# Reading the interface between a minibinder and UgpC

The starting design is a helical minibinder of 86 residues that sits against its target mainly through helices 3 and 4. The target is UgpC, the ATP-binding protein of the sn-glycerol-3-phosphate importer. Every structure and binding outcome here is a computed prediction, not a laboratory measurement.

Target sequence: MACLKLQAVTKSYDGVTPVIKQIDLDVADGEFIVMVGPSGCGKSTLLRMVAGLERTTTGDIYIGDQRVTDLEPKDRGIAMVFQNYVLYPHMNVFDNMAYGLKIRGFGKEQIRQRVDEAARILELQPLLKRKPRELSGGQRQRVAMGRAIVREPAVFLFDEPLSNLDAKLRVQMRLELQQLHRRLKTTSLYVTHDQVEAMTLAQRVIVMNKGVAEQIGTPSEVYKRPASLFVASFIGSPAMNLLDGTVSPDGRTFILSDGLTLPLEIPQPQWGGRRLTLGIRPEHIQQTTSAQGVPMNLLTLELLGADNLAHGLWGGQSIIARLSHEEMPVAGSTLHLYLPPAALHFFDTDSGLRIEP

Starting binder sequence: MKLKITKKDFEKHLKKGAKEALKEVGDDPKKYKQYKEGKEAIEKIYKAYGNGKITLSEMYEQLKYVMKKSIQHYQLVKPIFAFLLQ

The predicted pose of the binder on its target:
């Protein structure tokens, strides 16, 4: 039984232009789902609709066995987490965690019971009388999460909680969220524009674009088998190389727009004459000494410390290869590249959708 | 149209946030300026909501943006958010 269910959910503000075109989603009990996508893709709108801050246009939302579509936020059993890692510096740990319950008019004994339980889960029990300045960064972050945990929600909603943190704190906070979820196992819906957060935190990722779920899958599935050109370019850093071309009439060769060719390991005669986009991730390209290698005219070598990015042209189209830090080719030279057949991706250029042999 | 957060509730929770924000201000004129700017921005946002110029969802997003600007802004908004989501 799914703990959170979205059944044919849509949203339009004007009755004509959909912001959410149709989303079906079953979130298993205790599952951590990450929605990722660019600004305006619909992820924040969807989160607000689950929270009850925004009305659905059609479709239904369920939490547990209860239809919550028309319920106020307070009746849905949710806890919304923002970027709330700023603690009240004059309040101790107990008071920071209790604040939301006090505003809601909970009694002192109810507050104590809930804060004590959250502190047990977060391993903060000996620290309840300390103030934020007396805590480590990780302890402060756990106190911030304690403010949501004391609500005892059925579902956590995370609304871009790391968006204003610097890179070092962002890494630390991701680790704290993973550890917290392993202990608490509360069903969670996490919204971010950052694909690194999605790929590191999620049990399943929803890649959103223009009001649709372009792909729903595990991080591994989304990385290894992107469902569309959009997913292929959005997931992974640097983005997947996408090369436009046409398949030869006999299906044996992929032909770039300037006439350079790549043989296909297994002929695809059903693709003959078809315009396709060939994909390969920079990290899957290998440098080779073979005369049969793909010739790349090297324009720039970007030194990153752990590895290097070779930026160049193959047949007038840009290609990026990730090289080891020891590989230091000279700009202006020609590199020969091996593109493993198992690492190739093909997309219909017009629809943008993945195709399989 | 009946508002999800009344002017009375808004003012009550803004006052709670102001009390906490002013504890951090002390004698620092830069912090006092941030407090004043934050309070004025939040009051403007509520006025637009109360007048029907923006929806509850739009007010939520604008307040979320405001709370990112400083600790004074954050402290002013936090009690209002706690009330909206209760």
């Amino acid at each position: 039984m799914a703990c959170l269910k979205l059944q044919a959910v849509t949203k339009s503000y004007d009755g004509v232009t959909p912001v959410i075109k149709q989303i079906d989603l079953d979130v298993a009990d205790g599952e951590f789902i990450v929605m990722v996508g660019p600004s305006g893709c619909g992820k924040s709108t969807l989160l607000r609709m689950v929270a009850g801050l925004e009305r659905t246009t059609t479709g239904d939302i369920y939490i547990g066995d209860q239809r919550v579509t028309d319920l106020e936020p307070k009746d849905r059993g949710i806890a919304m987490v923002f970027q709330n890692y700023v603690l009240y510096p004059h309040m101790n740990v107990f008071d920071n965690m209790a604040y939301g319950l006090k505003i809601r008019g909970f009694g002192k004994e109810q507050i104590r019971q809930r804060v004590d339980e959250a502190a047990r889960i977060l391993e903060l029990q000996p620290l309840l009388k300390r103030k934020p300045r007396e805590l480590s960064g990780g302890q402060r972050q756990r106190v911030a999460m304690g403010r949501a945990i004391v609500r005892e929600p059925a579902v956590f909603l995370f609304d871009e909680p790391l968006s204003n943190l610097d890179a070092k704190l962002r890494v630390q906070m991701r680790l704290e969220l993973q550890q917290l979820h392993r202990r608490l196992k509360t069903t969670s819906l996490y919204v971010t524009h950052d694909q690194v957060e999605a790929m590191t935190l999620a049990q399943r990722v929803i890649v959103m674009n223009k009001g649709v779920a372009e792909q729903i899958g595990t991080p591994s599935e989304v990385y290894k088998r992107p469902a569309s050109l959009f997913v292929a370019s959005f997931i992974g850093s640097p983005a997947m190389n996408l090369l436009d071309g046409t398949v030869s009439p006999d299906g044996r060769t992929f032909i770039l727009s300037d006439g350079l060719t790549l043989p296909l390991e297994i002929p695809q005669p059903q693709w003959g004459g078809r315009r396709l986009t060939l994909g390969i991730r920079p990290e899957h390209i290998q440098q080779t000494t073979s005369a049969q290698g793909v010739p790349m005219n090297l324009l720039t070598l970007e030194l990153l410390g752990a590895d290097n990015l070779a930026h160049g042209l193959w047949g007038g189209q840009s290609i990026i290869a990730r090289l080891s830090h020891e590989e230091m080719p000279v700009a202006g030279s020609t590199l020969h590249l091996y593109l493993p057949p198992a690492a190739l991706h093909f997309f219909d250029t017009d629809s943008g959708l993945r195709i399989e042999p | 149209m009946k508002l999800k957060i009344t002017k009375k509730d808004f003012e009550k929770h803004l006052k709670k946030g102001a009390k906490e924000a002013l504890k951090e201000v002390g004698d620092d004129p830069k912090k006092y300026k941030q407090y004043k700017e934050g309070k004025e921005a939040i009051e403007k946002i509520y006025k637009a909501y109360g007048n029907g110029k923006i929806t509850l969802s739009e007010m939520y997003e604008q307040l979320k943006y405001v709370m990112k600007k400083s600790i004074q802004h954050y402290q002013l908004v936090k009690p209002i958010f706690a009330f909206l989501l209760q």

On binder helix 3, Y60 lies against target R48, L53, M80 and F82, while E61 and K64 form salt bridges with target R48 and D159, respectively. Helix 4 runs from target N84, V86 and Y88, past Y99 and I103, to L53 and M80. Helix 1 adds contacts with target P89 and H90.

## Round 1: Q75E

Suppose you are deciding whether to order the Q75E variant. Is it predicted to bind better or worse than the starting design?

Result: Worse; predicted binding drops.

Binder Q75, on helix 4, rests against target Y88. Glutamate has nearly the same shape but carries a negative charge, which may be costly to shield from water beside an aromatic ring. The variant cannot be placed reliably on the target, so its new contacts are unknown.

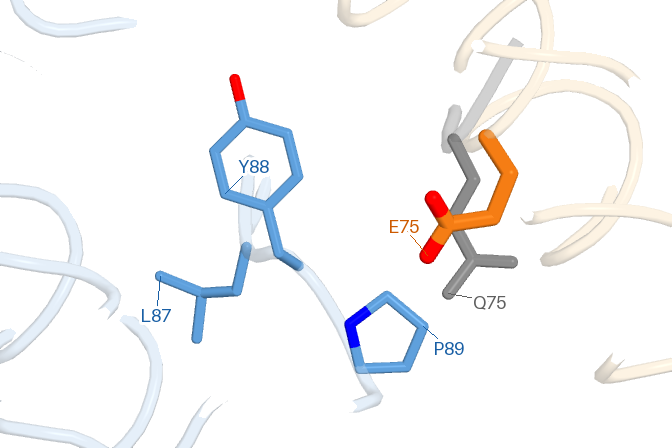
Q75E beside target L87, Y88 and P89, with the old side chain in gray, the new one in orange and target residues in blue. Dashes in these pictures mark polar contacts in a single prediction; the text counts only contacts that most of the models share.

## Round 2: Y60W

If you introduce Y60W, does predicted binding go down?

Result: Yes, it drops in the prediction.

Besides touching target R48, L53, M80 and F82, binder Y60 hydrogen-bonds to target D159. Tryptophan is aromatic too, but it is bulkier and has no hydroxyl. No dependable complex emerges, and a poor fit or the loss of that bond could be responsible.

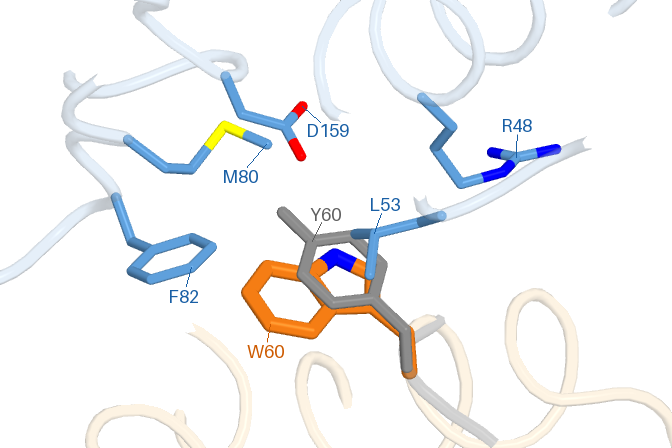
Y60W laid onto the earlier design's pose, among target R48, L53, M80, F82 and D159.

## Round 3: Y60L

Would Y60L be expected to bind any differently from the starting design?

Result: Yes, it is expected to bind more weakly.

Leucine keeps position 60 hydrophobic, but it is shorter than tyrosine and its side chain cannot hydrogen-bond to target D159. The binder's placement is again uncertain. Since both a larger and a smaller residue lose ground, the site probably favors tyrosine's combination of ring and hydroxyl.

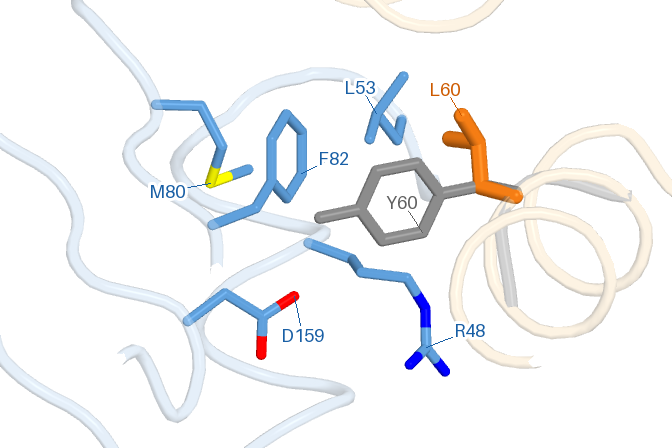
Y60L superimposed on the earlier design's pose, with target R48, L53, M80, F82 and D159.

## Round 4: L85R

Consider L85R. Does it raise, lower or preserve predicted binding?

Result: It lowers predicted binding.

Binder L85, at the end of helix 4, nestles against target L53, M80 and F82, and its backbone hydrogen-bonds to target R151. Arginine would bring a positive charge into this hydrophobic patch. That is a likely cause, although the variant gives no trustworthy arrangement to inspect.

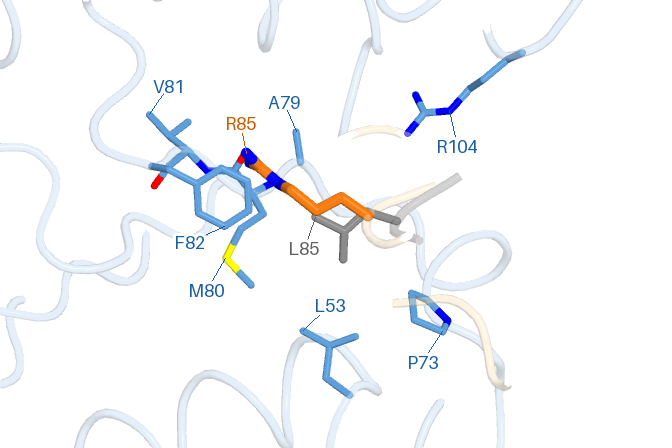
L85R laid onto the earlier design's pose, near target L53, M80, F82 and R104.

## Round 5: K16L and K23E

What is the computed verdict on K16L together with K23E?

Result: Unfavorable, with weaker predicted binding.

Both positions are on binder helix 1. K16 only grazes target Y99 and I103, while K23 leans on target H90. The pair removes one positive charge and reverses another, and the model no longer settles on a clear placement. The contacts do not explain the loss, and neither mutation can be blamed alone.

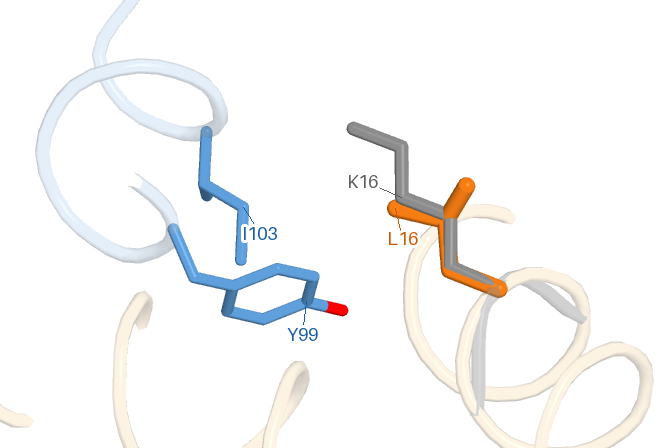
K16L overlaid on the earlier design's pose, beside target Y99 and I103.

## Round 6: P79E

How should P79E rank against the best design so far, still the starting one?

Result: About level with it in predicted binding.

Binder P79, on helix 4, touches target Y99, and glutamate replaces that contact with a hydrogen bond to the same residue. Meanwhile, binder Y74 loses its hydrogen bond to the backbone of target V86. The gain and losses may roughly cancel, and the mutation is not kept.

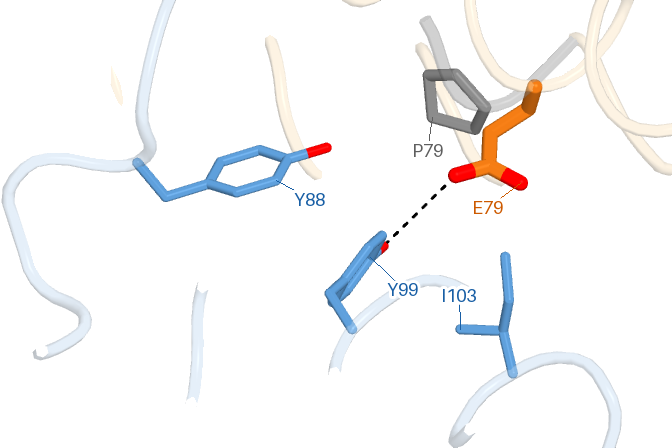
P79E with target Y88, Y99 and I103.

## Round 7: Y74Q

You are weighing an order for Y74Q. Is it predicted to bind better or worse than the starting design?

Result: Better; predicted binding improves.

Binder Y74, on helix 4, contacts target N84 and V86 and hydrogen-bonds to target R147 and the V86 backbone. Glutamine keeps the two contacts but neither bond, and binder K78 now bonds to that backbone instead. A slimmer side chain may let the helix settle more comfortably against this target loop. Y74Q is carried forward.

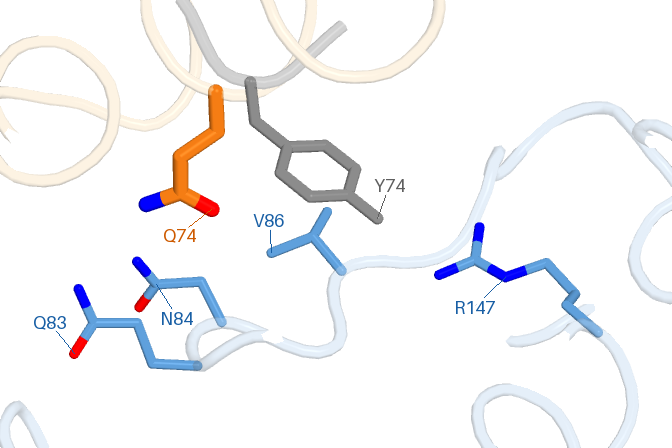
Y74Q beside target Q83, N84, V86 and R147.

## Round 8: F81Y

If you now add F81Y, does predicted binding go down?

Result: Yes, it is predicted to drop sharply.

Binder F81, on helix 4, meets target F82. Tyrosine adds only a hydroxyl, yet the binder's position becomes unreliable. The hydroxyl may lack room or a hydrogen-bond partner in a site that prefers a nonpolar ring.

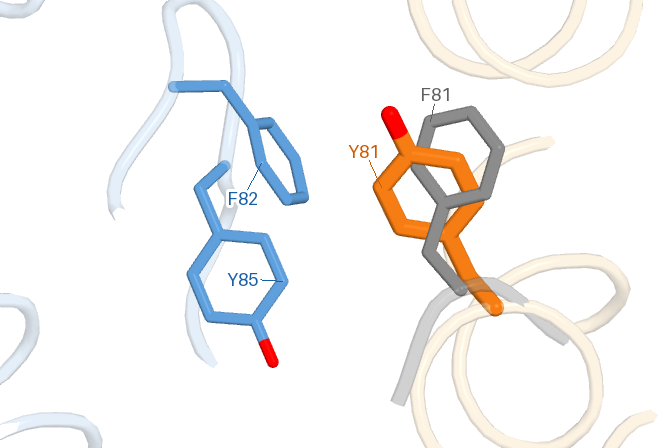
F81Y next to target F82 and Y85.

## Round 9: K78L

Would K78L leave the binder holding the target any differently from the best design so far?

Result: Yes, it is predicted to bind far more strongly.

Binder K78, on helix 4, touches target Y88 and hydrogen-bonds to the V86 backbone, but its positive charge sits close to target R147. Leucine fits against V86, Y88 and R147 alike. Trading repulsion for nonpolar contact probably outweighs the lost bond.

Elsewhere, binder Q74 lets go of target N84, and binder L85 loses its contact with target F82 and its backbone bond to R151. K78L is carried forward with Y74Q.

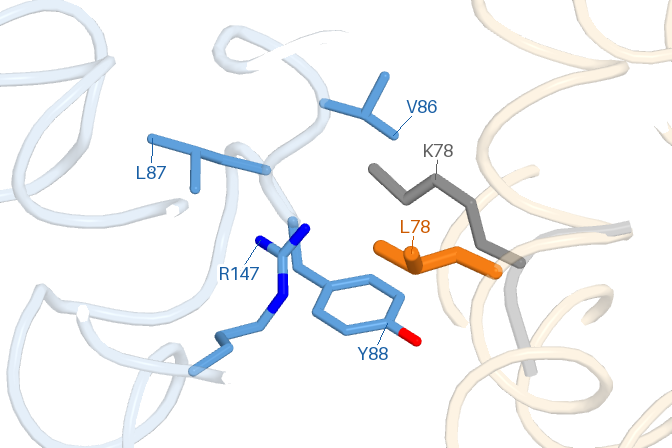
K78L among target V86, L87, Y88 and R147.

## Round 10: F83M

Consider F83M. Does it raise, lower or preserve computed binding?

Result: It roughly preserves computed binding.

Binder F83, on helix 4, hydrogen-bonds to target R104 through its backbone, and methionine does the same. A main-chain bond needs no particular side chain, which may explain the tolerance. The design keeps F83.

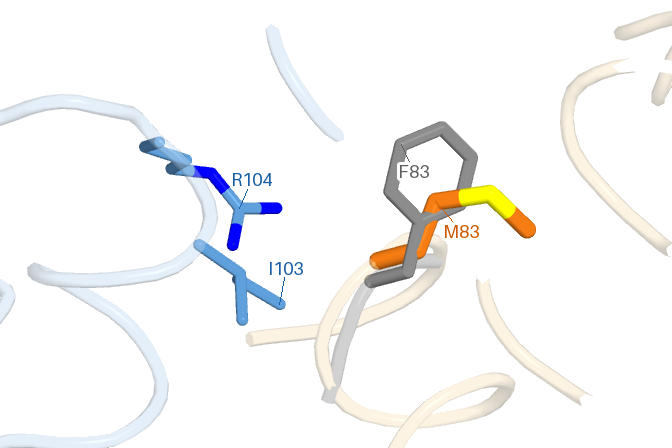
F83M beside target I103 and R104.

## Round 11: K16T and F81E

What is the verdict on K16T combined with F81E?

Result: Strongly unfavorable, with much weaker predicted binding.

Binder T16 rests on target Y99, which lysine only brushes, and binder E81 still touches target F82. Other contacts shift both ways: binder Y60 gains contact with target M80, for example, while binder Q86 loses hydrogen bonds to target M80 and R104.

A carboxylate against a nonpolar ring is a plausible cause and agrees with round 8, but the two mutations are not tested separately. Neither is kept.

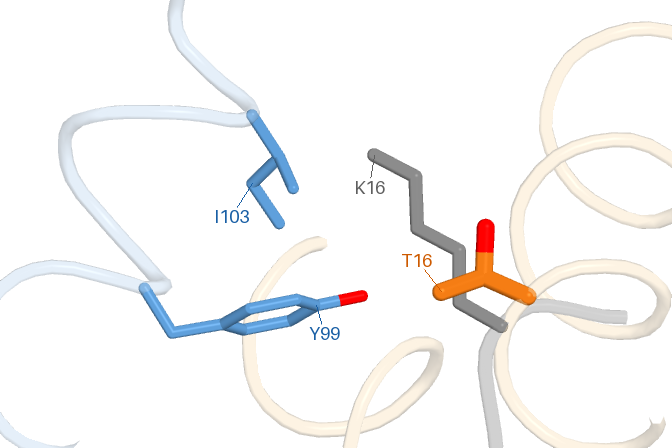
K16T with target Y99 and I103.

## Round 12: S57D and F83W

Where should a variant with S57D and F83W rank against the best design so far?

Result: Far below it in predicted binding.

Binder S57, on helix 3, hydrogen-bonds to target R48 and E54. Aspartate makes a salt bridge with R48 but puts a negative charge close to E54. Binder W83 keeps the backbone bond to target R104 and adds contact with I103. Elsewhere, binder L85 regains target F82, and binder K64 fits less closely against target D159.

A neutral hydroxyl may suit a spot between opposite charges better than an acid does, though the bulk of tryptophan could also contribute. Both mutations are dropped.

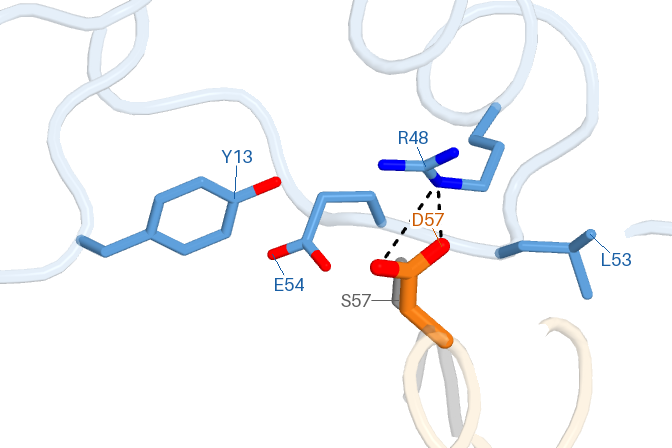
S57D among target Y13, R48, L53 and E54.

## Round 13: E24D and A82L

Before ordering a variant with E24D and A82L, should you expect better or worse binding than from the best design so far?

Result: Better; modelled binding improves.

On binder helix 1, D24 keeps the contact with target P89 but loses the backbone hydrogen bond that E24 makes to target H90. On helix 4, A82 touches target Y99 and has a backbone bond to R104. Leucine gives up that bond and spreads across target Y99, G100 and I103. Binder Q75 also gains contact and a backbone bond with target Y88, while binder Q86 loses its bond to the target M80 backbone.

Fuller coverage of a nonpolar surface may explain the gain, but neither mutation is isolated. Both are carried forward.

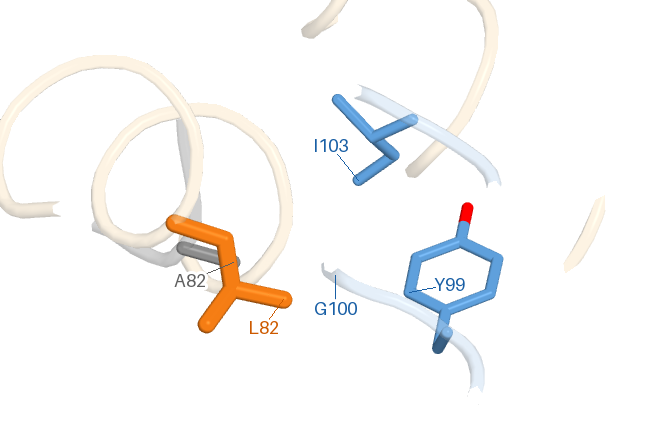
A82L against target Y99, G100 and I103.

## Round 14: Q74A

If you introduce Q74A, does predicted binding go down?

Result: No, it goes up in the prediction.

Alanine keeps glutamine's contact with target V86. Around it, binder M67 gains a backbone hydrogen bond to target N84, binder L78 touches target V86 once more, and binder Q86 reaches target A79. As in round 7, less bulk at position 74 may help the binder seat itself, and alanine also favors a helix. Q74A is kept.

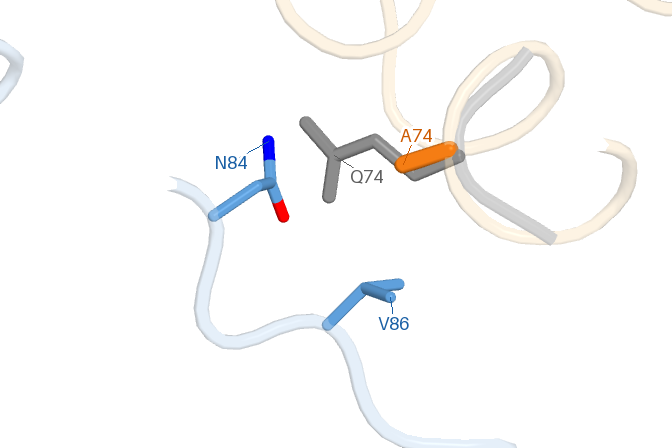
Q74A beside target N84 and V86.

## Round 15: L56V and L84G

Would L56V with L84G bind any differently from the best design so far?

Result: Yes, it is predicted to bind far more weakly.

Binder L56, on helix 3, and L84, on helix 4, both press against target L53. Valine shortens one side chain and glycine removes the other, and both suit helices less well than leucine. The variant has no reliable placement, so lost hydrophobic contact and weakened helices remain possible causes, with each mutation's share unknown. Neither is kept.

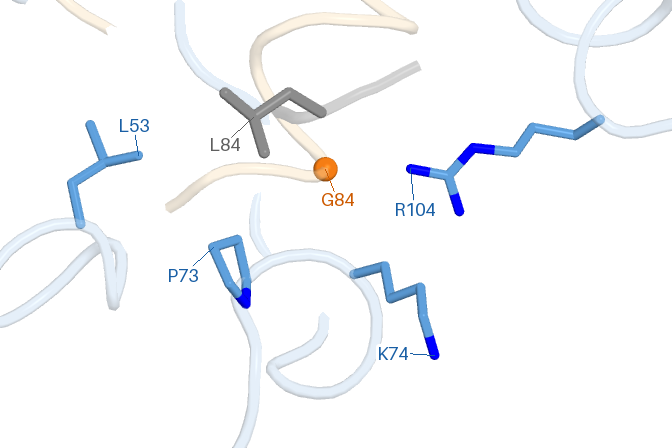
L84G laid onto the earlier design's pose, near target L53, P73, K74 and R104.

## The best design overall

The round 14 design ranks highest, far above the start in predicted binding, and its interface is modelled with confidence. It differs from the start by E24D, Y74A, K78L and A82L.

Final binder sequence: MKLKITKKDFEKHLKKGAKEALKDVGDDPKKYKQYKEGKEAIEKIYKAYGNGKITLSEMYEQLKYVMKKSIQHAQLVLPIFLFLLQ

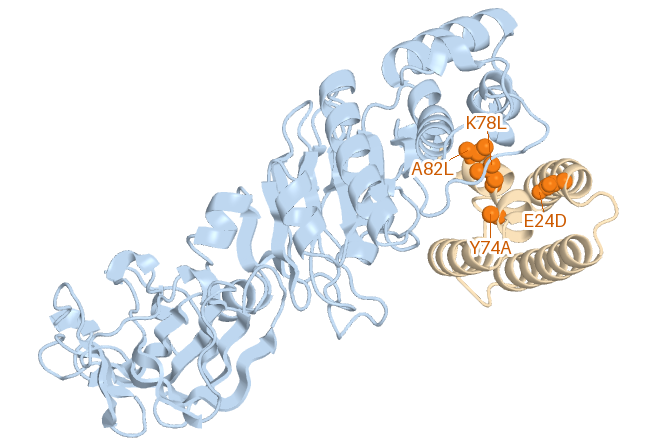
The whole final complex, with the target in pale blue, the binder in pale orange and the side chains that differ from the start as orange spheres.

## What UgpC wants from a binder

The predictions favor a largely nonpolar face on binder helix 4: a small residue at 74 against target V86, leucine at 78 against target V86, Y88 and R147, and phenylalanine at 81 against target F82. Leucine at 82, covering target Y99, G100 and I103, also looks favorable, though it is tested only alongside E24D.

Around target L53 and M80, they favor keeping binder Y60, with its hydrogen bond to target D159, and binder L85. Neutral glutamine is preferred to glutamate at 75. Paired mutations give less direct support for keeping binder L56, S57 and L84, as well as the lysines at 16 and 23. Glutamate at 79 and methionine at 83 make little predicted difference.

The predictions argue against positive charge at binder positions 78 and 85, polar groups at 81 and bulk at 74. More tentatively, they disfavor an acid beside target E54 and any trimming of the leucines that surround target L53.